The target was a bacterial peptidyl-prolyl cis-trans isomerase.

Target sequence: MRTSVRYFVILSLSGLLFSCSNVADNGASNATPETEDQKILNALGQALAQNVLGADLSEEELGFVQRGLTDAVLGQDALVPLDEYGPQIQGFMQQRMASAADDELALANAFMEEQASVDGAERTESGIVIQEITPGSGPSPSAEDTVQVHYHGTLRDGTVFDSSVDRGEPTTFPLTGVIPCWTEGLQHIGVGGKSRLVCPPDLAYGPQGSPGIPGNSALVFEVELLEIVEN

Starting minibinder sequence: MTEEEFFEIVGEYLDLEKFTEEQKEALKEIYKELVENVDPEIKEENLAVIGYQLQVAIALELGIYASPEIGMKLFKLTNKLLEKARE

Folding the sequences together gives this model.
């Protein structure tokens, strides 16, 4: 295994030094971002977190990662030799993410069973849990159709990973290009309808996951079918 | 998997003409890491972790991380790359 760790963002900074003695305890700001730049910097932190979300880091373990980041960005001496430990990062992350995904599968399966027992919910043969929120009056799409939707997607703990509703504009998807849960699940919704889809991991992103979605996550969507788009 | 095959697969999901030469060079480095780390005997749990890391690397190097449509494309793209690299 080669020593290059190219899956992490490398930042080069050049700028003016200000008097920064005796700054924050853990190097993190407690202030809510208010300016446009502060919001962009907070978003950068969230983007960088995608590299570590699947490793199930404790608060203490995150502290070591934060310290390494802070020291490197601020040009402080490294607490450990990167040439010795850098090559070990990939194997460490691989073990942690695989272990975390195994643990999450059990929790996702329990969540699917709980969601299937909710009044008004029905479970498909494939394992999707569907609950009608608003009946549709129009036709349902087929697996080959392109649809326009509003959707709101969360993890089982309520964490939003994606939402057209939050962006304020609908999104168009070919059903051949989405996760299997959507390909099948939207066929249960008529145009004008809204349903809650609870996707088991194997009909979503599986043990691999996706940025913002840990391995073996069950996903919760509220999907409103606005239109079946003609080719 | 050859470098040409890698870029052909990427081009099925992403518009390569919109990327700078620096971004294409970053993709070449990602290709090299992919073929170095994936072989036919790789365990499924390790393959899944590499797939996640591949999604993150592509998104970060290309600055395309924020789109929900791109997230689904990245998942399908990386699955196809992993299948090909495993052959």
């Amino acid at each position: 295994m080669r020593t290059s760790v190219r899956y992490f963002v490398i930042l080069s900074l050049s700028g003016l030094l200000f008097s920064c003695s005796n700054v924050a305890d853990n190097g993190a700001s407690n202030a809510t971002p208010e300016t446009e730049d502060q919001k962009i910097l907070n978003a950068l932190g969230q983007a960088l977190a995608q590299n570590v979300l699947g490793a199930d880091l404790s608060e203490e373990e995150l502290g070591f990662v934060q310290r390494g980041l802070t020291d490197a960005v601020l040009g402080q001496d490294a607490l450990v030799p990167l040439d010795e430990y850098g090559p070990q990062i990939q194997g460490f992350m691989q073990q942690r993410m695989a272990s975390a995904a195994d643990d999450e599968l059990a929790l996702a399966n329990a969540f699917m069973e709980e969601q299937a027992s909710v009044d008004g919910a029905e479970r498909t043969e494939s394992g999707i849990v569907i609950q009608e929120i608003t009946p549709g009056s129009g036709p349902s799409p087929s697996a080959e159709d392109t649809v326009q939707v509003h959707y709101h997607g969360t993890l089982r703990d309520g964490t939003v990973f994606d939402s057209s509703v939050d962006r304020g504009e609908p999104t168009t998807f070919p059903l051949t290009g989405v996760i299997p849960c959507w390909t099948e699940g939207l066929q249960h919704i008529g145009v004008g309808g809204k349903s809650r889809l609870v996707c088991p991991p194997d009909l979503a992103y599986g043990p691999q996951g996706s940025p913002g979605i840990p391995g073996n996550s069950a996903l919760v969507f509220e999907v409103e079918l606005l239109e079946i788009v003609e080719n | 998997m050859t470098e040409e095959e890698f870029f052909e697969i990427v081009g099925e999901y992403l518009d390569l003409e919109k990327f700078t030469e620096e971004q294409k060079e970053a993709l070449k480095e990602i290709y090299k890491e992919l073929v170095e780390n994936v072989d036919p005997e790789i365990k499924e749990e390790n393959l899944a972790v590499i797939g996640y890391q591949l999604q993150v690397a592509i998104a970060l190097e290309l600055g395309i991380y924020a789109s929900p449509e791109i997230g689904m494309k990245l998942f399908k793209l990386t699955n196809k790359l992993l299948e090909k690299a495993r052959e």

Nothing here was measured: structures and outcomes alike were computed predictions.

## Positions 72 and 76

Binding after the replacements M to Y at position 72 and K to Y at position 76, both in binder helix 4, was predicted to be reduced. Neither this variant nor the starting design could be placed reliably on the target, so no contact explained the decline. The starting design remained the parent, the best design so far.

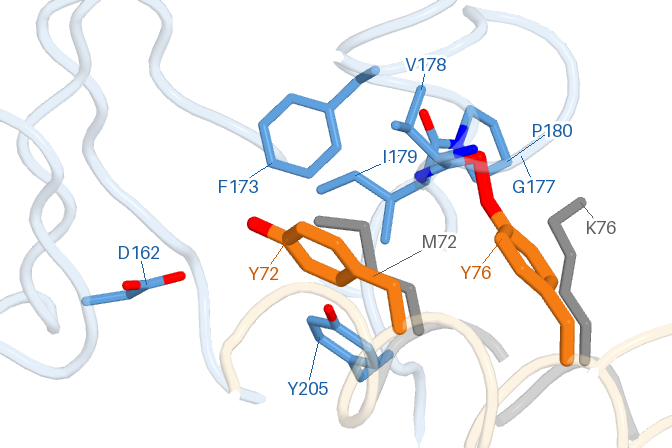
M to Y at 72 and K to Y at 76, with old side chains gray, new ones orange and target residues, including V178 and I179, blue. Only one of the repeated predictions is pictured each time, with dashes for its possible hydrogen bonds; the text follows the consensus of the predictions, so the two can differ.

## Position 51

Against the parent, G to S at position 51 in helix 3 gave equivalent predicted binding. The binder's placement stayed uncertain, and the serine was not kept.

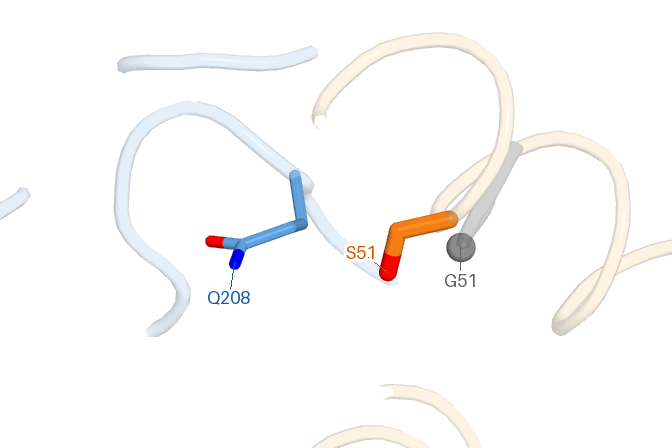
G to S at 51, with target Q208.

## Position 69

In predicted binding, E to R at position 69 in helix 4 was a step backward. It reversed a charge, but without a dependable model of either complex, the loss could not be traced to an interaction. The parent stood.

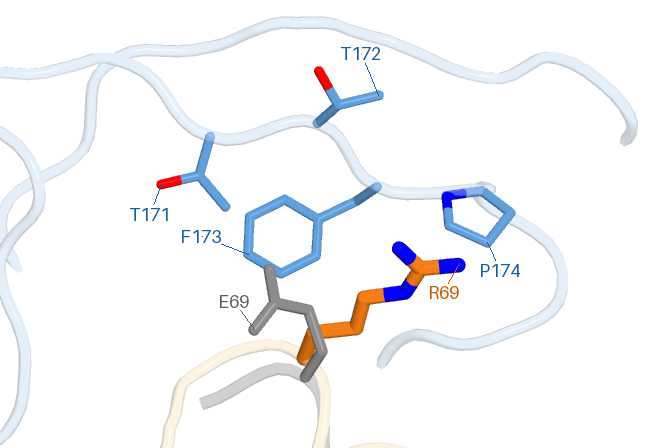
E to R at 69, with target F173 and P174.

## Position 52

Predicted binding improved after Y to H at position 52 in helix 3. The binder now took up a defined position, with H52 resting against target M97, Q208 and S210 and hydrogen bonding to the Q208 backbone. The compact imidazole probably fitted this site better than the longer phenol. This variant became the parent.

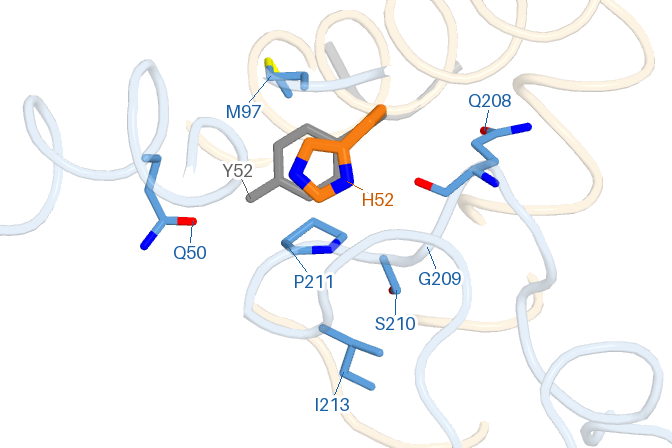
Y to H at 52, with target M97, Q208 and S210.

## Position 78

Compared with the parent, T to N at position 78 in helix 4 was predicted to bind far more weakly. T78 had hydrogen bonded to target Q208, whereas the variant lacked a reliable placement altogether. Asparagine is also polar, but its different reach and shape may not have suited the site. Threonine stayed.

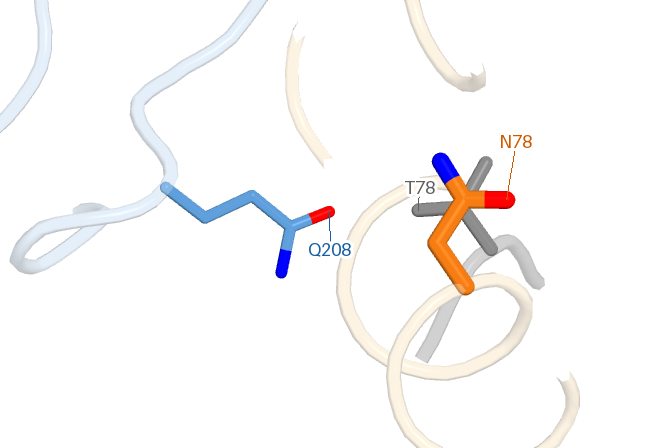
T to N at 78, with target Q208.

## Positions 55, 60 and 72

Together, Q to K at position 55, L to Q at position 60 and M to Y at position 72 were a large improvement in predicted binding. In helix 3, K55 kept the hydrogen bonds to target Q208 and the G209 backbone, gave up that to S210, and lay along Q208 as well as P211. Where L60 had only leaned on target A47, Q60 bonded to its backbone and to target S12.

In helix 4, Y72 covered target G177, V178 and I179 as methionine had, and also reached P180, a largely nonpolar patch plausibly suited to a broad ring. No replacement could be credited alone, and all three were carried forward.

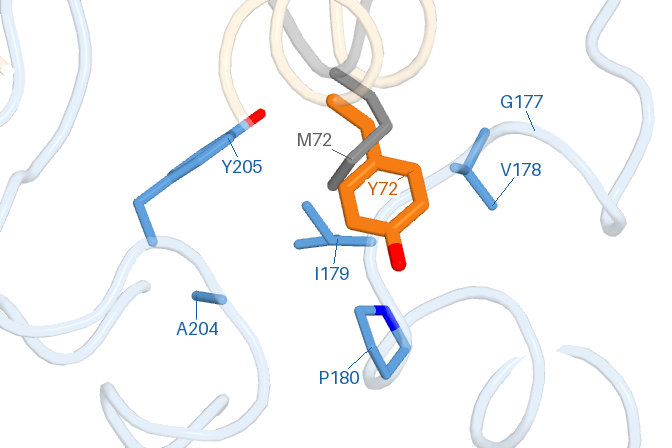
M to Y at 72, with target G177, V178, I179 and P180.

## Positions 49 and 60

Modelled binding fell after V to T at position 49 and Q to D at position 60, both in helix 3. V49 had sat against target Q94, M97 and A98, but the more polar T49 retained only M97. The shorter D60, lacking a side-chain donor, lost glutamine's hydrogen bonds and merely grazed target R6. The binder shifted, and its Q53 no longer bonded to target Q90. The variant was dropped.

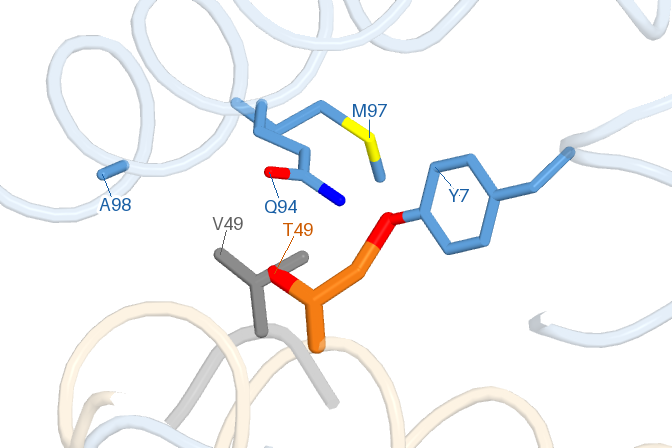
V to T at 49, with target Q94, M97 and A98.

## Positions 45 and 55

Relative to the parent, E to D at position 45 with K to R at position 55 gave far weaker predicted binding. Both helix 3 replacements preserved charge, yet the complex could no longer be modelled with confidence. Side-chain length or shape presumably mattered where E45 had met target A98, where K55 had met target Q208, G209 and P211, or both. Neither was kept.

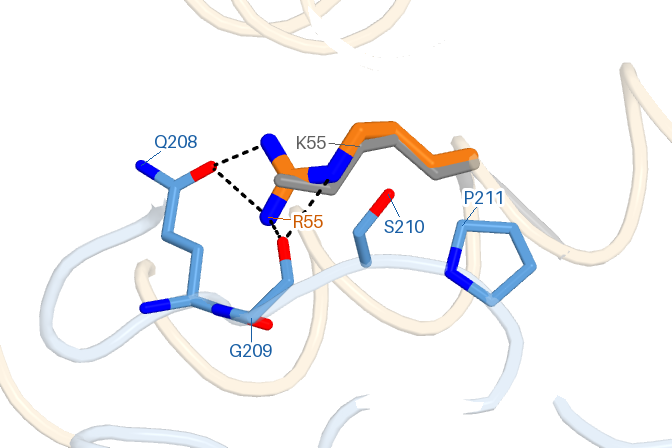
K to R at 55, with target Q208, G209 and P211.

## Positions 30 and 56

For predicted binding, I to F at position 30 with V to S at position 56 was a large step backward. In helix 2, F30 settled against target L11, which isoleucine had only brushed. In helix 3, however, valine's close fit with target Q50 and P211 dwindled to a faint touch of P211, and the hydrogen bonds from binder Q53 and Q60 to target Q90 and A47 disappeared. Losing nonpolar bulk may have loosened this helix. The parent was retained.

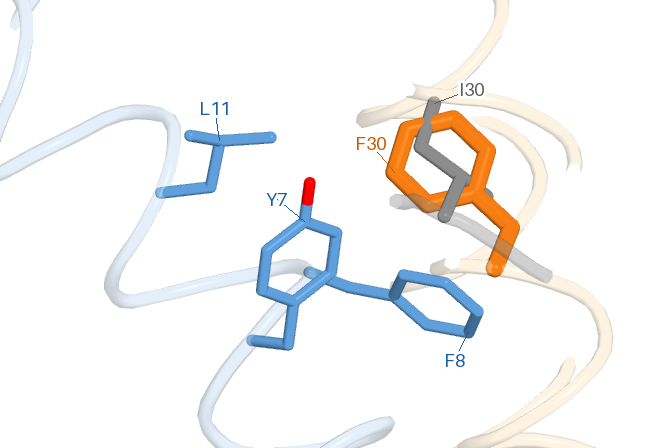
I to F at 30, with target Y7, F8 and L11.

## Position 79

Binding after N to Y at position 79 in helix 4 was predicted to decline. N79 had hydrogen bonded to target Q208, while tyrosine made no lasting contact, probably because its hydroxyl lay too far out to stand in for the amide. Asparagine stayed.

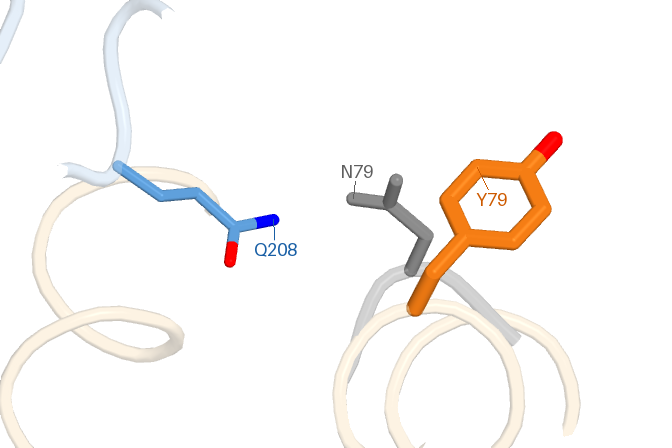
N to Y at 79, with target Q208.

## Positions 66 and 67

The variant with A to T at position 66 and S to T at position 67 was predicted to bind more strongly than the parent. In the loop between helices 3 and 4, A66 had scarcely reached target D162 and S210. T66 nestled against target Y205 and S210 and hydrogen bonded to S210 and the P211 backbone. T67 still met target F173 and added a bond from its own backbone to Y205.

Binder P68 gained contact with target V178, although binder E33 left target L11. Threonine's pairing of methyl and hydroxyl seemed to suit this mixed aromatic and polar surface. Both replacements entered the parent.

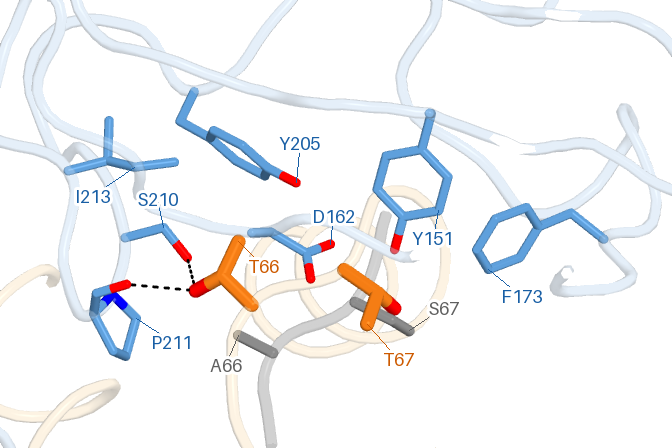
A to T at 66 and S to T at 67, with target F173, Y205, S210 and P211.

## Positions 48, 72 and 75

Combined, A to G at position 48, Y to F at position 72 and F to W at position 75 were a setback for predicted binding. In helix 4, F72 and W75 kept their predecessors' contacts. In helix 3, glycine all but lost alanine's contact with target P207 and Q208, and binder E45, H52 and Q53 lost interactions with target A98, S210 and Q90, respectively. This pointed to the missing methyl group or a more flexible helix, though glycine was not tested alone. None was kept.

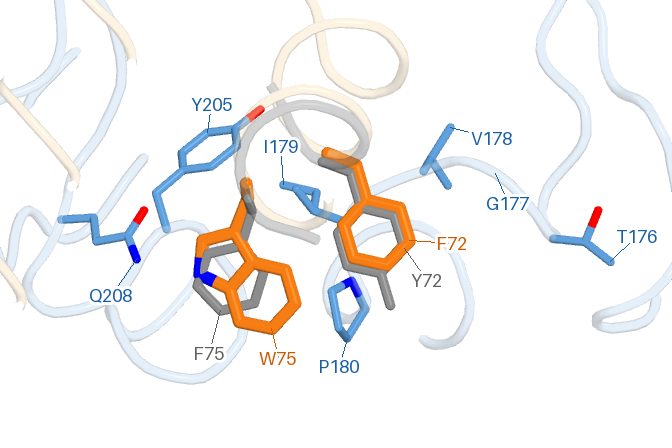
Y to F at 72 and F to W at 75, with target I179, P180 and Y205.

## Positions 67 and 68

Predicted binding dropped sharply after T to K at position 67 and P to Y at position 68. In the parent, T67 adjoined target F173, while P68, at the start of helix 4, sat among target Y151, F173, V178 and W182 and shared a backbone hydrogen bond with I179. The variant found no dependable placement, perhaps because this aromatic pocket had no room for larger side chains. It was discarded.

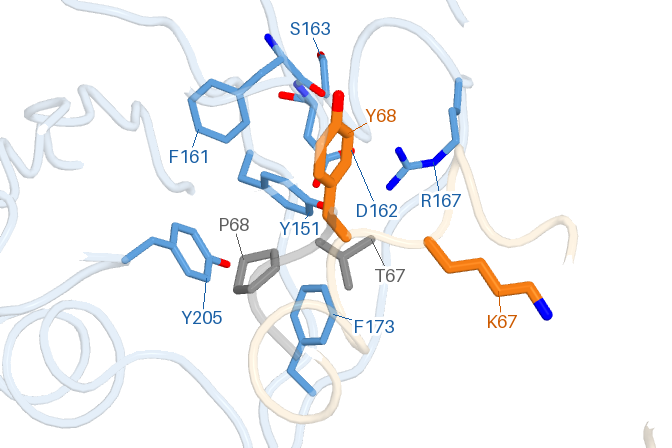
T to K at 67 and P to Y at 68, laid onto the parent's pose, with target Y151, F173 and Y205.

## Positions 52 and 79

Against the parent, H to Q at position 52 with N to S at position 79 gave much weaker predicted binding. In helix 3, Q52 kept histidine's neighbours but bonded to the backbone of target S210 and I213 instead of Q208. In helix 4, the shorter S79 also lost its bond to Q208. Binder Q53 and V56 gained contacts, while binder E45 and F75 parted from target A98 and Y205. The new interactions apparently did not make up for those lost, and the parent stood.

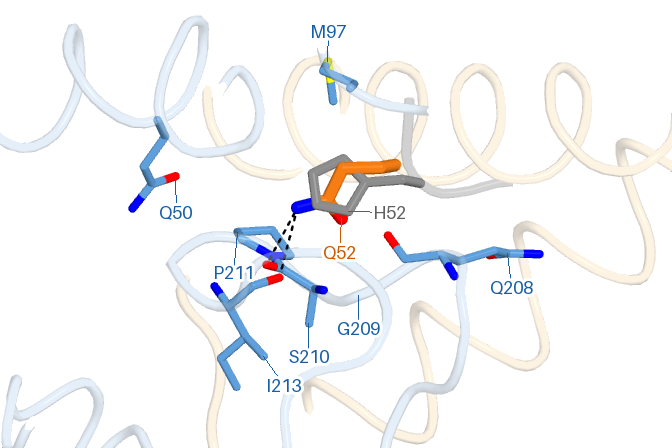
H to Q at 52, with target M97, Q208, S210 and I213.

## Positions 14 and 75

In predicted binding, L to F at position 14 with F to Y at position 75 was an improvement over the parent. Loop position 14 had no persistent target contact before or after, and Y75 in helix 4 lay against target Y205 as phenylalanine had. Binder Q53 gained contact with target F8, but the contacts did not clearly explain the result. Both replacements were kept.

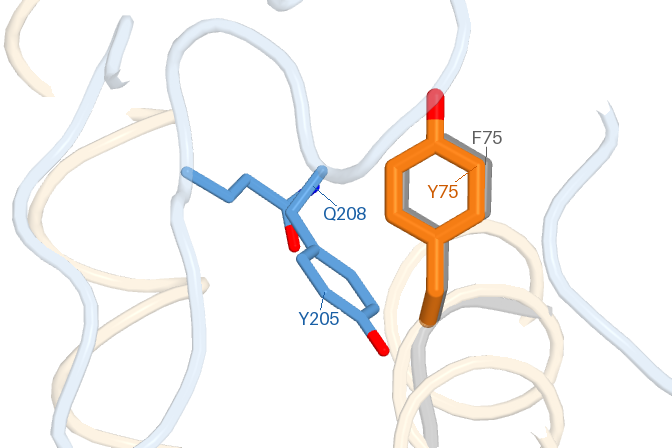
F to Y at 75, with target Y205 and Q208.

## What the predictions favored

That variant was the best overall, with a confidently modelled interface and far stronger predicted binding than the start. It carried the new residues F14, H52, K55, Q60, T66, T67, Y72 and Y75.

Final sequence: MTEEEFFEIVGEYFDLEKFTEEQKEALKEIYKELVENVDPEIKEENLAVIGHQLKVAIAQELGIYTTPEIGYKLYKLTNKLLEKARE

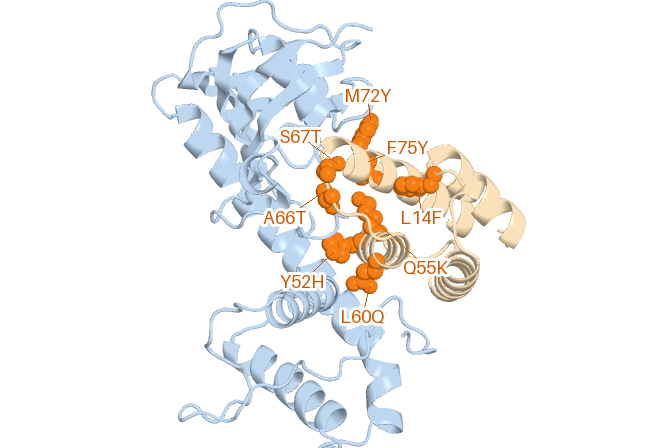
The final complex, with the target pale blue, the binder pale orange and side chains differing from the start as orange spheres.

The predictions favored well-fitted polar groups around target residues 208 to 211: histidine at binder position 52, lysine at 55, threonine at 66 and 78, and asparagine at 79. They favored compact T67 and P68 at the target's aromatic pocket, and tyrosines at 72 and 75 against target residues 177 to 180 and Y205. Along helix 3, small nonpolar A48, V49 and V56 supplied close packing, while Q53 and Q60 supplied hydrogen bonds. Many of these preferences rested on combined replacements, with only positions 52, 78 and 79 among them tested singly.

The changes to avoid, as modelled, were those that gave up hydrogen bonds to target Q208, crowded positions 67 and 68, or made the nonpolar contacts of helix 3 smaller or more polar. Even preserving charge at positions 45 and 55 did not preserve predicted binding.